Editing a nanobody against an SCP2 domain-containing protein

The starting design was a nanobody (VHH) modelled against an SCP2 domain-containing protein from Eubacteriales, lying across a helix, a strand and the adjoining loop of the target. Every structure and binding effect described here was computed, not measured. Residues are numbered sequentially along each chain, not by an antibody scheme.

Target sequence: MTLEQLTAKTYKKLKDQDFGGGEGRQLAIQVDLTGKIGGVFYIEVKDGCVSVMPYEYLDRDAILAVTMTNFDRMLTGKLDVKQAYVDGKLKIEGDVEKVMELARHFG

Starting binder: QLQLVESGGGLVQAGGSMRLSCAASGSVDIYVSGWHRQAPGKQRELVAAIFGSITRYDDSVKGRFTISRDNTKNTVYLQMNSLKVEDTAVYYCARFDYGDDGEWYWGQGTQVTVSS

Predicted starting complex, target first:
């Protein structure tokens, strides 16, 4: 699996989810892929719309540091996000509550 | 295959304006469009991106550059105002297609030179 494939898969998983539809930015999470295959993309929910873009997000709510494999497992419901965080498989810099809000749409 | 063709580059005096265009031949369903630039001896960097109505800009160009899209012409624009010598670079348009496997498409680049 490539960075491009995971970015597109993430968008496809989230694009039809209902995040509540408020005005303004609800969350902005940068995903930093660690390990041998690295890279960055971000997830933004704003004005009820999801975007997943292959770029850094400088004014983010949080950064997720995680391997590509473990991010894919969390995205598909094969790895619990809270457990991954407790076990050190997922590192979070910033607003953990926003990450957990996003994670409710995984699986 | 999607092909991207940039136009509109060239030489301009500092403080001037220039508009770049990126026409696509071919179609994709869902994509983000962007402009990137590479100055001599530097890495390619994002300048601006557009996805639907959502836009993003590098801090160095905020308030001076505007990305826009004409869906009927399958064309993305970069309006560059208040140009500075440090904006001198090769500008590339790009699309990230969210299709089956995700894929980058890049134009060949167009030179923008800002003289003092």
């Amino acid at each position: 699996m490539t960075l491009e494939q995971l970015t597109a898969k993430t968008y496809k998983k989230l694009k039809d989810q209902d995040f509540g539809g408020g005005e303004g930015r609800q969350l902005a999470i940068q995903v930093d892929l660690t390990g041998k295959i690295g890279g960055v993309f971000y997830i933004e929910v704003k004005d009820g719309c999801v975007s997943v873009m292959p770029y850094e997000y400088l004014d983010r709510d949080a950064i997720l540091a995680v391997t590509m494999t473990n991010f894919d497992r969390m995205l598909t419901g094969k790895l619990d996000v809270k457990q991954a965080y407790v076990d050190g498989k997922l590192k979070i810099e910033g607003d953990v509550e926003k990450v957990m809000e996003l994670a409710r749409h995984f699986g | 295959q999607l092909q991207l063709v940039e136009s509109g580059g060239g030489l301009v005096q500092a403080g001037g304006s220039m508009r770049l265009s990126c026409a696509a031949s071919g179609s994709v369903d869902i994509y983000v469009s962007g402009w990137h630039r590479q100055a001599p001896g530097k890495q390619r960097e994002l300048v601006a991106a557009i996805f639907g109505s959502i836009t993003r800009y590098d801090d160095s160009v905020k308030g001076r550059f505007t990305i826009s899209r004409d869906n009927t012409k399958n064309t993305v624009y970069l309006q560059m105002n208040s140009l500075k010598v440090e904006d001198t670079a090769v500008y590339y348009c790009a699309r990230f297609d969210y299709g089956d496997d995700g894929e980058w498409y890049w134009g060949q680049g167009t030179q923008v030179t800002v003289s003092s």

The binder's CDR3 met the helix and strand. Its F96 lay against target E4, T7 and P54, its W104 against E4, P54 and Y55, and its Y98 against A8, Y11 and V52. The backbones of binder G99 and D100 hydrogen-bonded to target K12. In CDR1, I30 touched target Y11 and V32 covered M53 and P54. In CDR2, F51 met target Y11, S51 and M53, and R56 rested on Y57. Framework residues H36, L46 and A49 gathered around target Y55, with H36 supplying a hydrogen bond.

Each mutant was made from, and compared with, the best design so far, called the template. Edits always refer to the binder.

1. D97E + W104L was predicted to impair binding severely. Binder D97 had made no steady contact, whereas W104 had spread over target E4, P54 and Y55, and the mutant could not be placed reliably. Leucine probably lacked the broad face that suits proline and tyrosine rings, although the two edits were not separated.

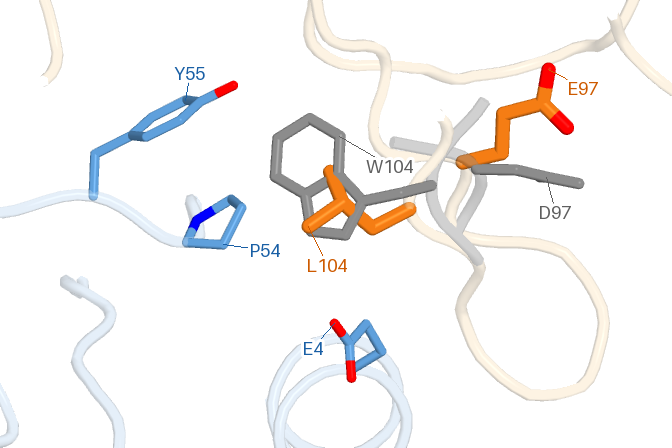
W104L and D97E near target E4, P54 and Y55, with old side chains in gray, new ones in orange and target residues in blue. Throughout, dashed lines are the polar contacts of just the one model drawn; the text counts only contacts that most of the models share.

2. Y98I + D101N was favored by the calculation and became the template. Binder I98 kept target Y11 and V52, exchanged A8 for T7, and gave up the tyrosine's hydrogen bond to the V52 backbone. Binder N101 only grazed the helix, while the I30 contact and the G99 hydrogen bond disappeared. A snugger hydrophobic fit, or removal of a negative charge near target E4, may have outweighed those losses.

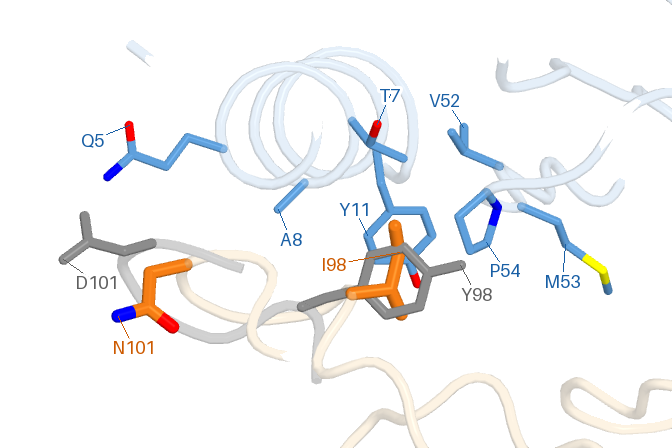
Y98I and D101N with target Q5, T7, A8, Y11 and V52.

3. With G52I + N101D, the modelled interaction got much weaker. Binder G52 had no lasting partner, and N101 had merely brushed target E4, Q5 and A8. No dependable arrangement emerged for the mutant, and such sparse contacts did not explain why.

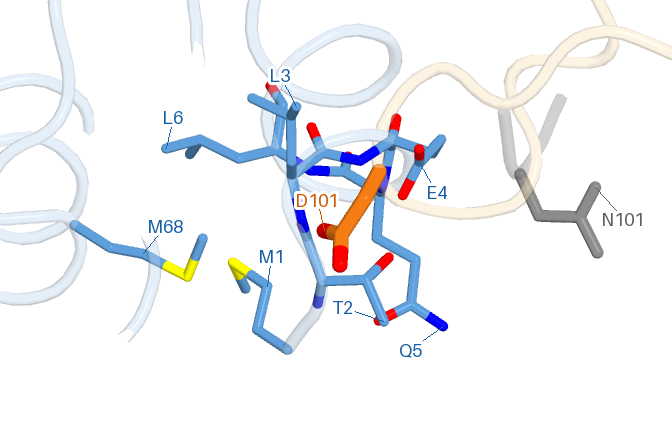
N101D laid onto the template's pose, near target T2, L3, E4 and Q5.

4. I98Y + W104L was strongly disfavored, leaving the binder without a convincing position. Tyrosine at binder position 98 had been accommodated in the starting design, so suspicion fell mainly on losing the tryptophan from target E4, P54 and Y55, as in mutant 1.

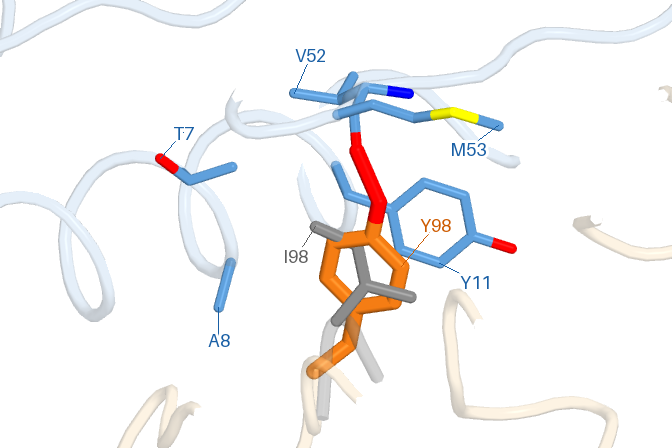
I98Y beside target T7, A8, Y11, V52 and M53.

5. G52I + W104L was expected to reduce affinity sharply. Again the large ring over target P54 and Y55 was gone, and again the complex was poorly defined. W104L had now fared badly with three different partners, which implicated it without showing what G52I did.

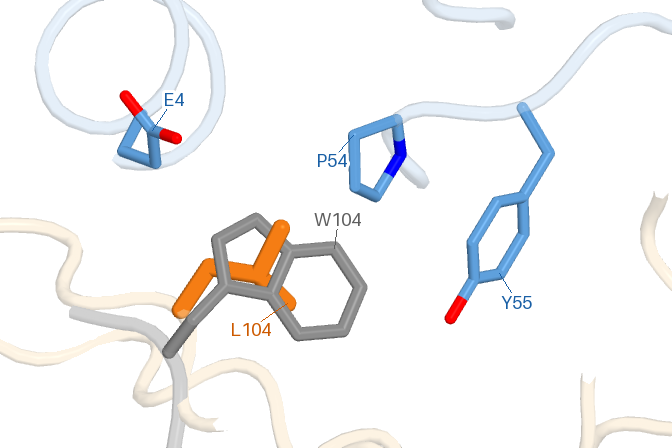
W104L facing target E4, P54 and Y55.

6. I30D + R56V was predicted to improve binding, and both edits were carried forward. In the template, binder R56 had leaned on target Y42 and hydrogen-bonded to the E56 backbone, whereas V56 only skimmed Y42 and M53. Binder position 30 lost its faint touch on target Y11. The contacts did not explain the gain, though a short nonpolar side chain may be cheaper to seat here than a flexible, charged one.

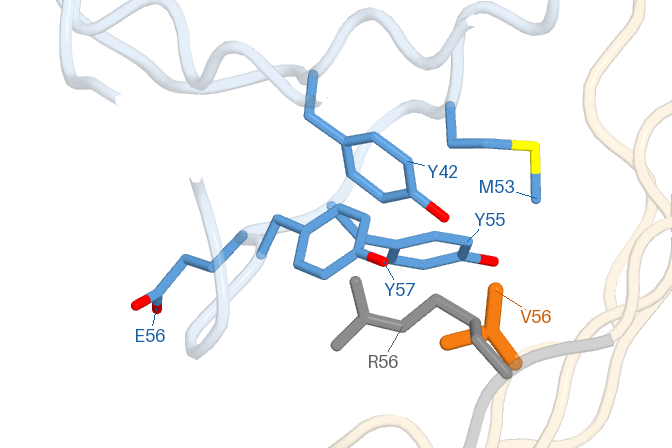
R56V among target Y42, M53, E56 and Y57.

7. The calculation weighed heavily against V32M + W104S and found no trustworthy placement. Binder V32 had covered target M53 and P54, and W104 had shared that proline. Serine would leave much of the patch bare, while the longer methionine might crowd it. Either could have been responsible.

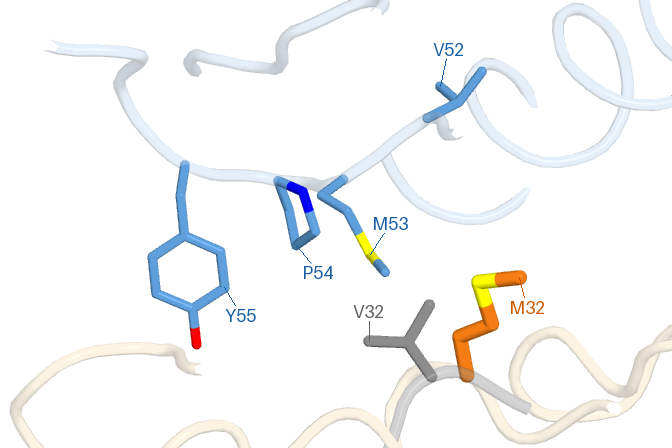
V32M next to target V52, M53, P54 and Y55.

8. F96L + I98S was predicted to be very harmful. Together, binder F96 and I98 had covered target E4, T7, Y11, V52 and P54, where helix and strand meet. Both edits reduced the nonpolar surface offered to that region, a plausible reason why the mutant found no clear seat.

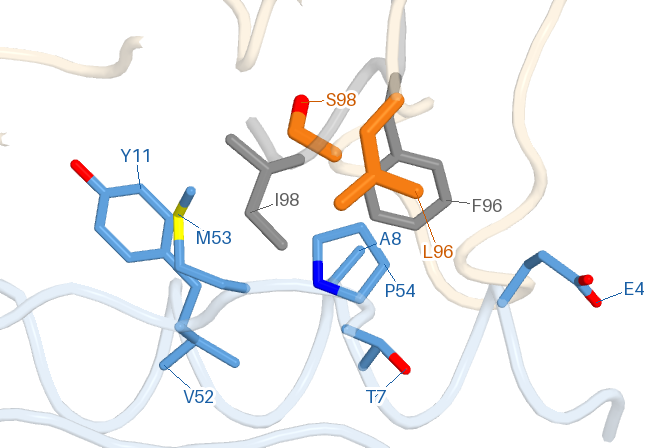
F96L and I98S overlaid on the template's pose, with target E4, T7, Y11, V52 and P54.

9. For F51H + F96I, predicted binding fell steeply, and the binder's position became uncertain. Binder F51 had lain on target Y11, S51 and M53, and F96 on E4, T7 and P54. Histidine is more polar than phenylalanine and isoleucine has no flat face, so at least one of the two phenyl rings probably mattered.

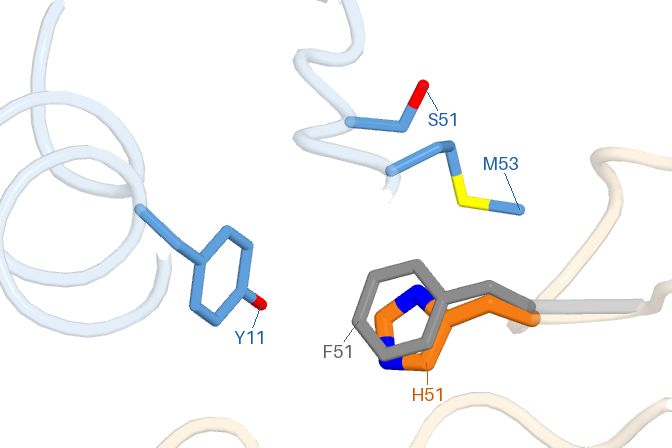
F51H superimposed on the template's pose, beside target Y11, S51 and M53.

10. I98Y + G99Q made the modelled interaction weaker. Binder Y98 traded target T7 for A8, regained its hydrogen bond to the V52 backbone, and bonded to K12 through its own backbone. Binder Q99 hardly reached target K12. Elsewhere, binder D30 met target Y11, and binder N101 formed a backbone hydrogen bond with target Q5. Extra hydrogen bonds thus did not guarantee a better prediction.

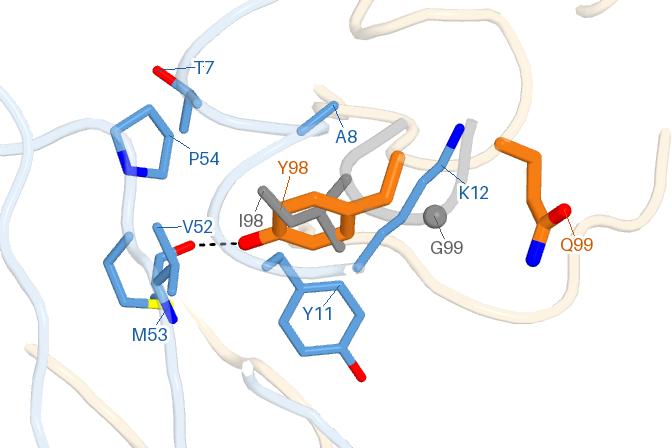
I98Y and G99Q with target T7, A8, Y11, K12 and V52.

11. G52I + V56R was strongly disfavored by the calculation. The binder shifted, neither new side chain held a steady contact, and binder F51 lost target M53. Arginine may have fitted poorly where valine had sat near target Y42 and M53, but this pair alone could not assign the blame.

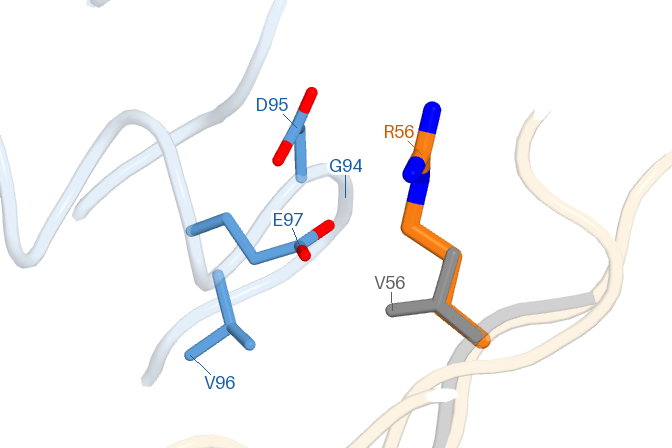
V56R with the old binder laid onto the new pose, and target G94, D95, V96 and E97 drawn.

12. V56R alone was expected to reduce affinity greatly. Valine's light contact with target Y42 and M53 gave way to a complex that could not be modelled with confidence, which pointed to R56V as the useful edit in mutant 6. Earlier templates had accommodated R56 alongside binder I30, however, and the contacts did not reveal why it was so disruptive alongside D30.

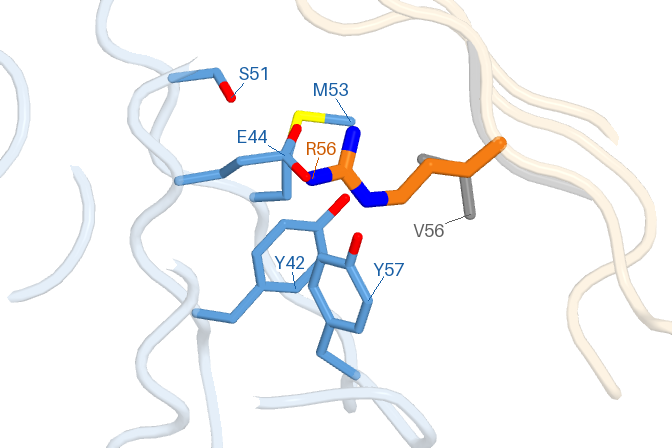
V56R set onto the template's pose, among target Y42, E44, S51, M53 and Y57.

13. G99Q was predicted to be harmful. Binder G99 had scarcely touched target Y11 and K12, while glutamine settled against Y11. Since the added contact did not pay, glycine's small size or backbone freedom may have suited this part of CDR3. The edit could also have accounted for mutant 10, leaving the effect of I98Y unresolved.

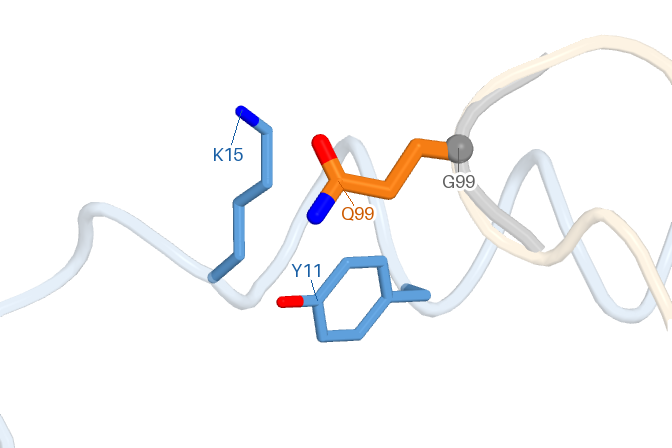
G99Q near target Y11 and K15.

14. The modelled interaction became far weaker with V32I + I98G, and no reliable complex formed. Glycine removed the side chain that had bridged target T7, Y11 and V52, while isoleucine added bulk over M53 and P54. The emptied site seemed the likelier cause, though neither edit was tested alone.

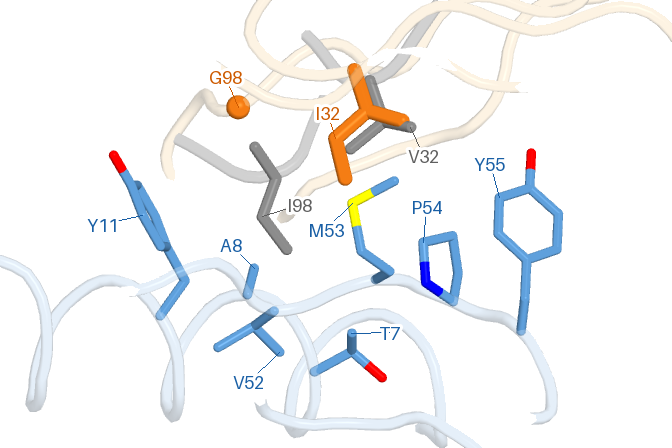
I98G and V32I placed on the template's pose, with target T7, Y11, V52, M53 and P54.

15. I54Y + N101H was predicted to impair binding. Binder I54 had touched target K46, whereas tyrosine also reached C49 and S51 and hydrogen-bonded to the backbones of K46 and C49. Binder H101 stayed as loosely engaged with target E4, Q5 and A8 as asparagine had been. These richer contacts did not account for the decline.

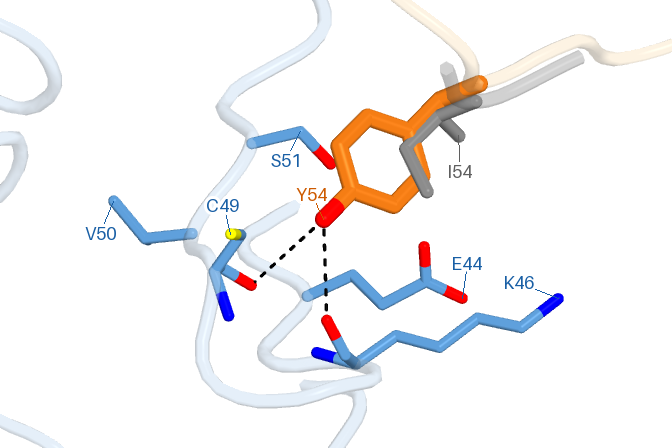
I54Y alongside target E44, K46, C49, V50 and S51.

16. I98S + W104Y was expected to lower affinity substantially, and its binding geometry was unresolved. Serine put a small polar group where isoleucine had met target T7, Y11 and V52. Tyrosine offered a smaller ring than tryptophan to target P54 and Y55, but whether that would have sufficed by itself remained unknown.

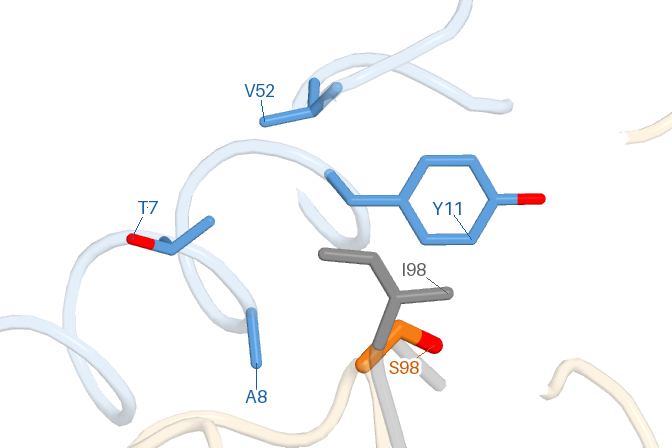
I98S laid over the template's pose, facing target T7, A8, Y11 and V52.

17. G52I alone was predicted to be helpful and gave the new template. Where glycine had made no steady contact, isoleucine lightly touched target Y11, V50 and S51. Binder I54 also gained target E44 and S51, and binder V56 settled onto target M53, suggesting that CDR2 as a whole sat better. Mutants 3, 5 and 11 had each combined G52I with another edit, and all contained R56, either of which could have hidden the benefit.

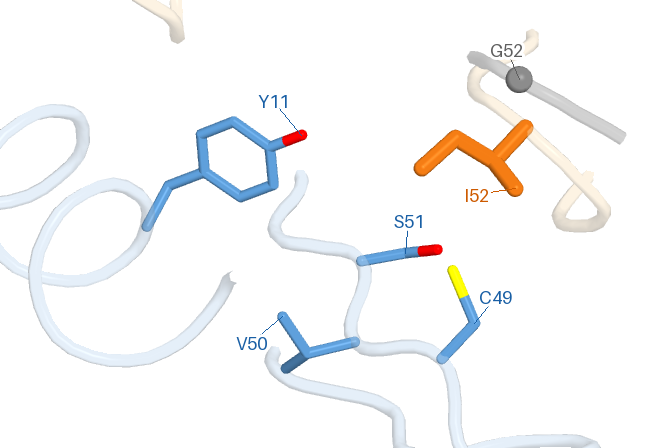
G52I beside target Y11, C49, V50 and S51.

18. F96Y + G102Y was heavily disfavored and yielded no credible placement. Binder F96 had fitted against target E4, T7 and P54, while G102 had just reached E4 and A8. The added hydroxyl may have lacked room or a partner, or a ring in place of glycine may have distorted the loop.

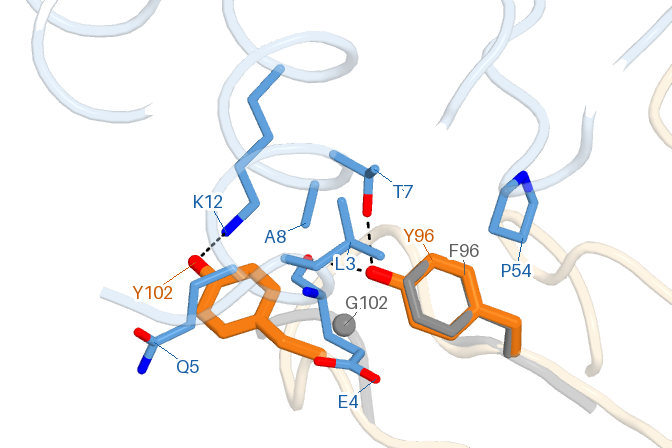
F96Y and G102Y with target E4, T7, A8 and P54.

The best design overall was mutant 17, which carried I30D + G52I + R56V + Y98I + D101N. It was predicted to bind far better than the starting design, and its interface was modelled with confidence.

Final binder: QLQLVESGGGLVQAGGSMRLSCAASGSVDDYVSGWHRQAPGKQRELVAAIFISITVYDDSVKGRFTISRDNTKNTVYLQMNSLKVEDTAVYYCARFDIGDNGEWYWGQGTQVTVSS

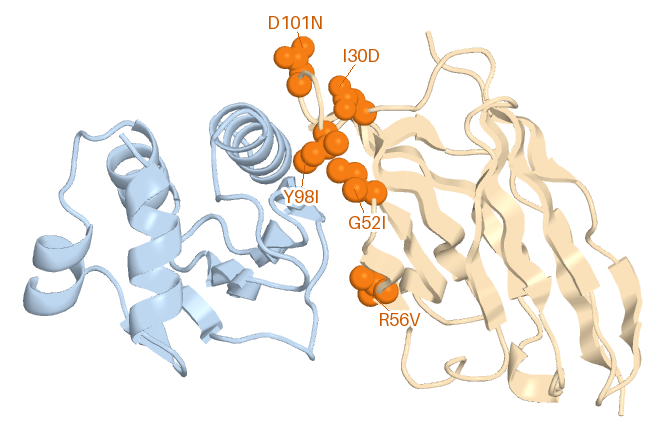
The whole final complex, with the target in pale blue, the binder in pale orange and the side chains that differ from the start as orange spheres.

Against this target, the predictions favored a largely hydrophobic binder surface spanning target Y11 and the stretch from S51 to Y55. Aromatic binder residues formed its core, with F96 and W104 around target P54 and F51 over Y11 and M53. Binder V32 and I98 supplied branched nonpolar side chains beside them. Every mutant that replaced one of those rings or V32, or cut position 98 down to serine or glycine, fared much worse, although all were double edits. Binder H36, L46 and A49 held target Y55 in both the starting and final designs but were never varied.

Single edits gave the firmest guidance. The predictions preferred valine to arginine at binder position 56, isoleucine to glycine at 52 in the presence of V56, and glycine to glutamine at 99. Support was less direct for binder I54 on the target's strands, for neutral N101 near target E4, and for D30, which in the final model hydrogen-bonded to target Y11 and formed a salt bridge with K15. Overall, the calculations favored keeping the aromatic core and fitting compact nonpolar side chains along CDR2, and they discouraged shrinking the core or adding bulky polar groups at the rim merely to gain contacts.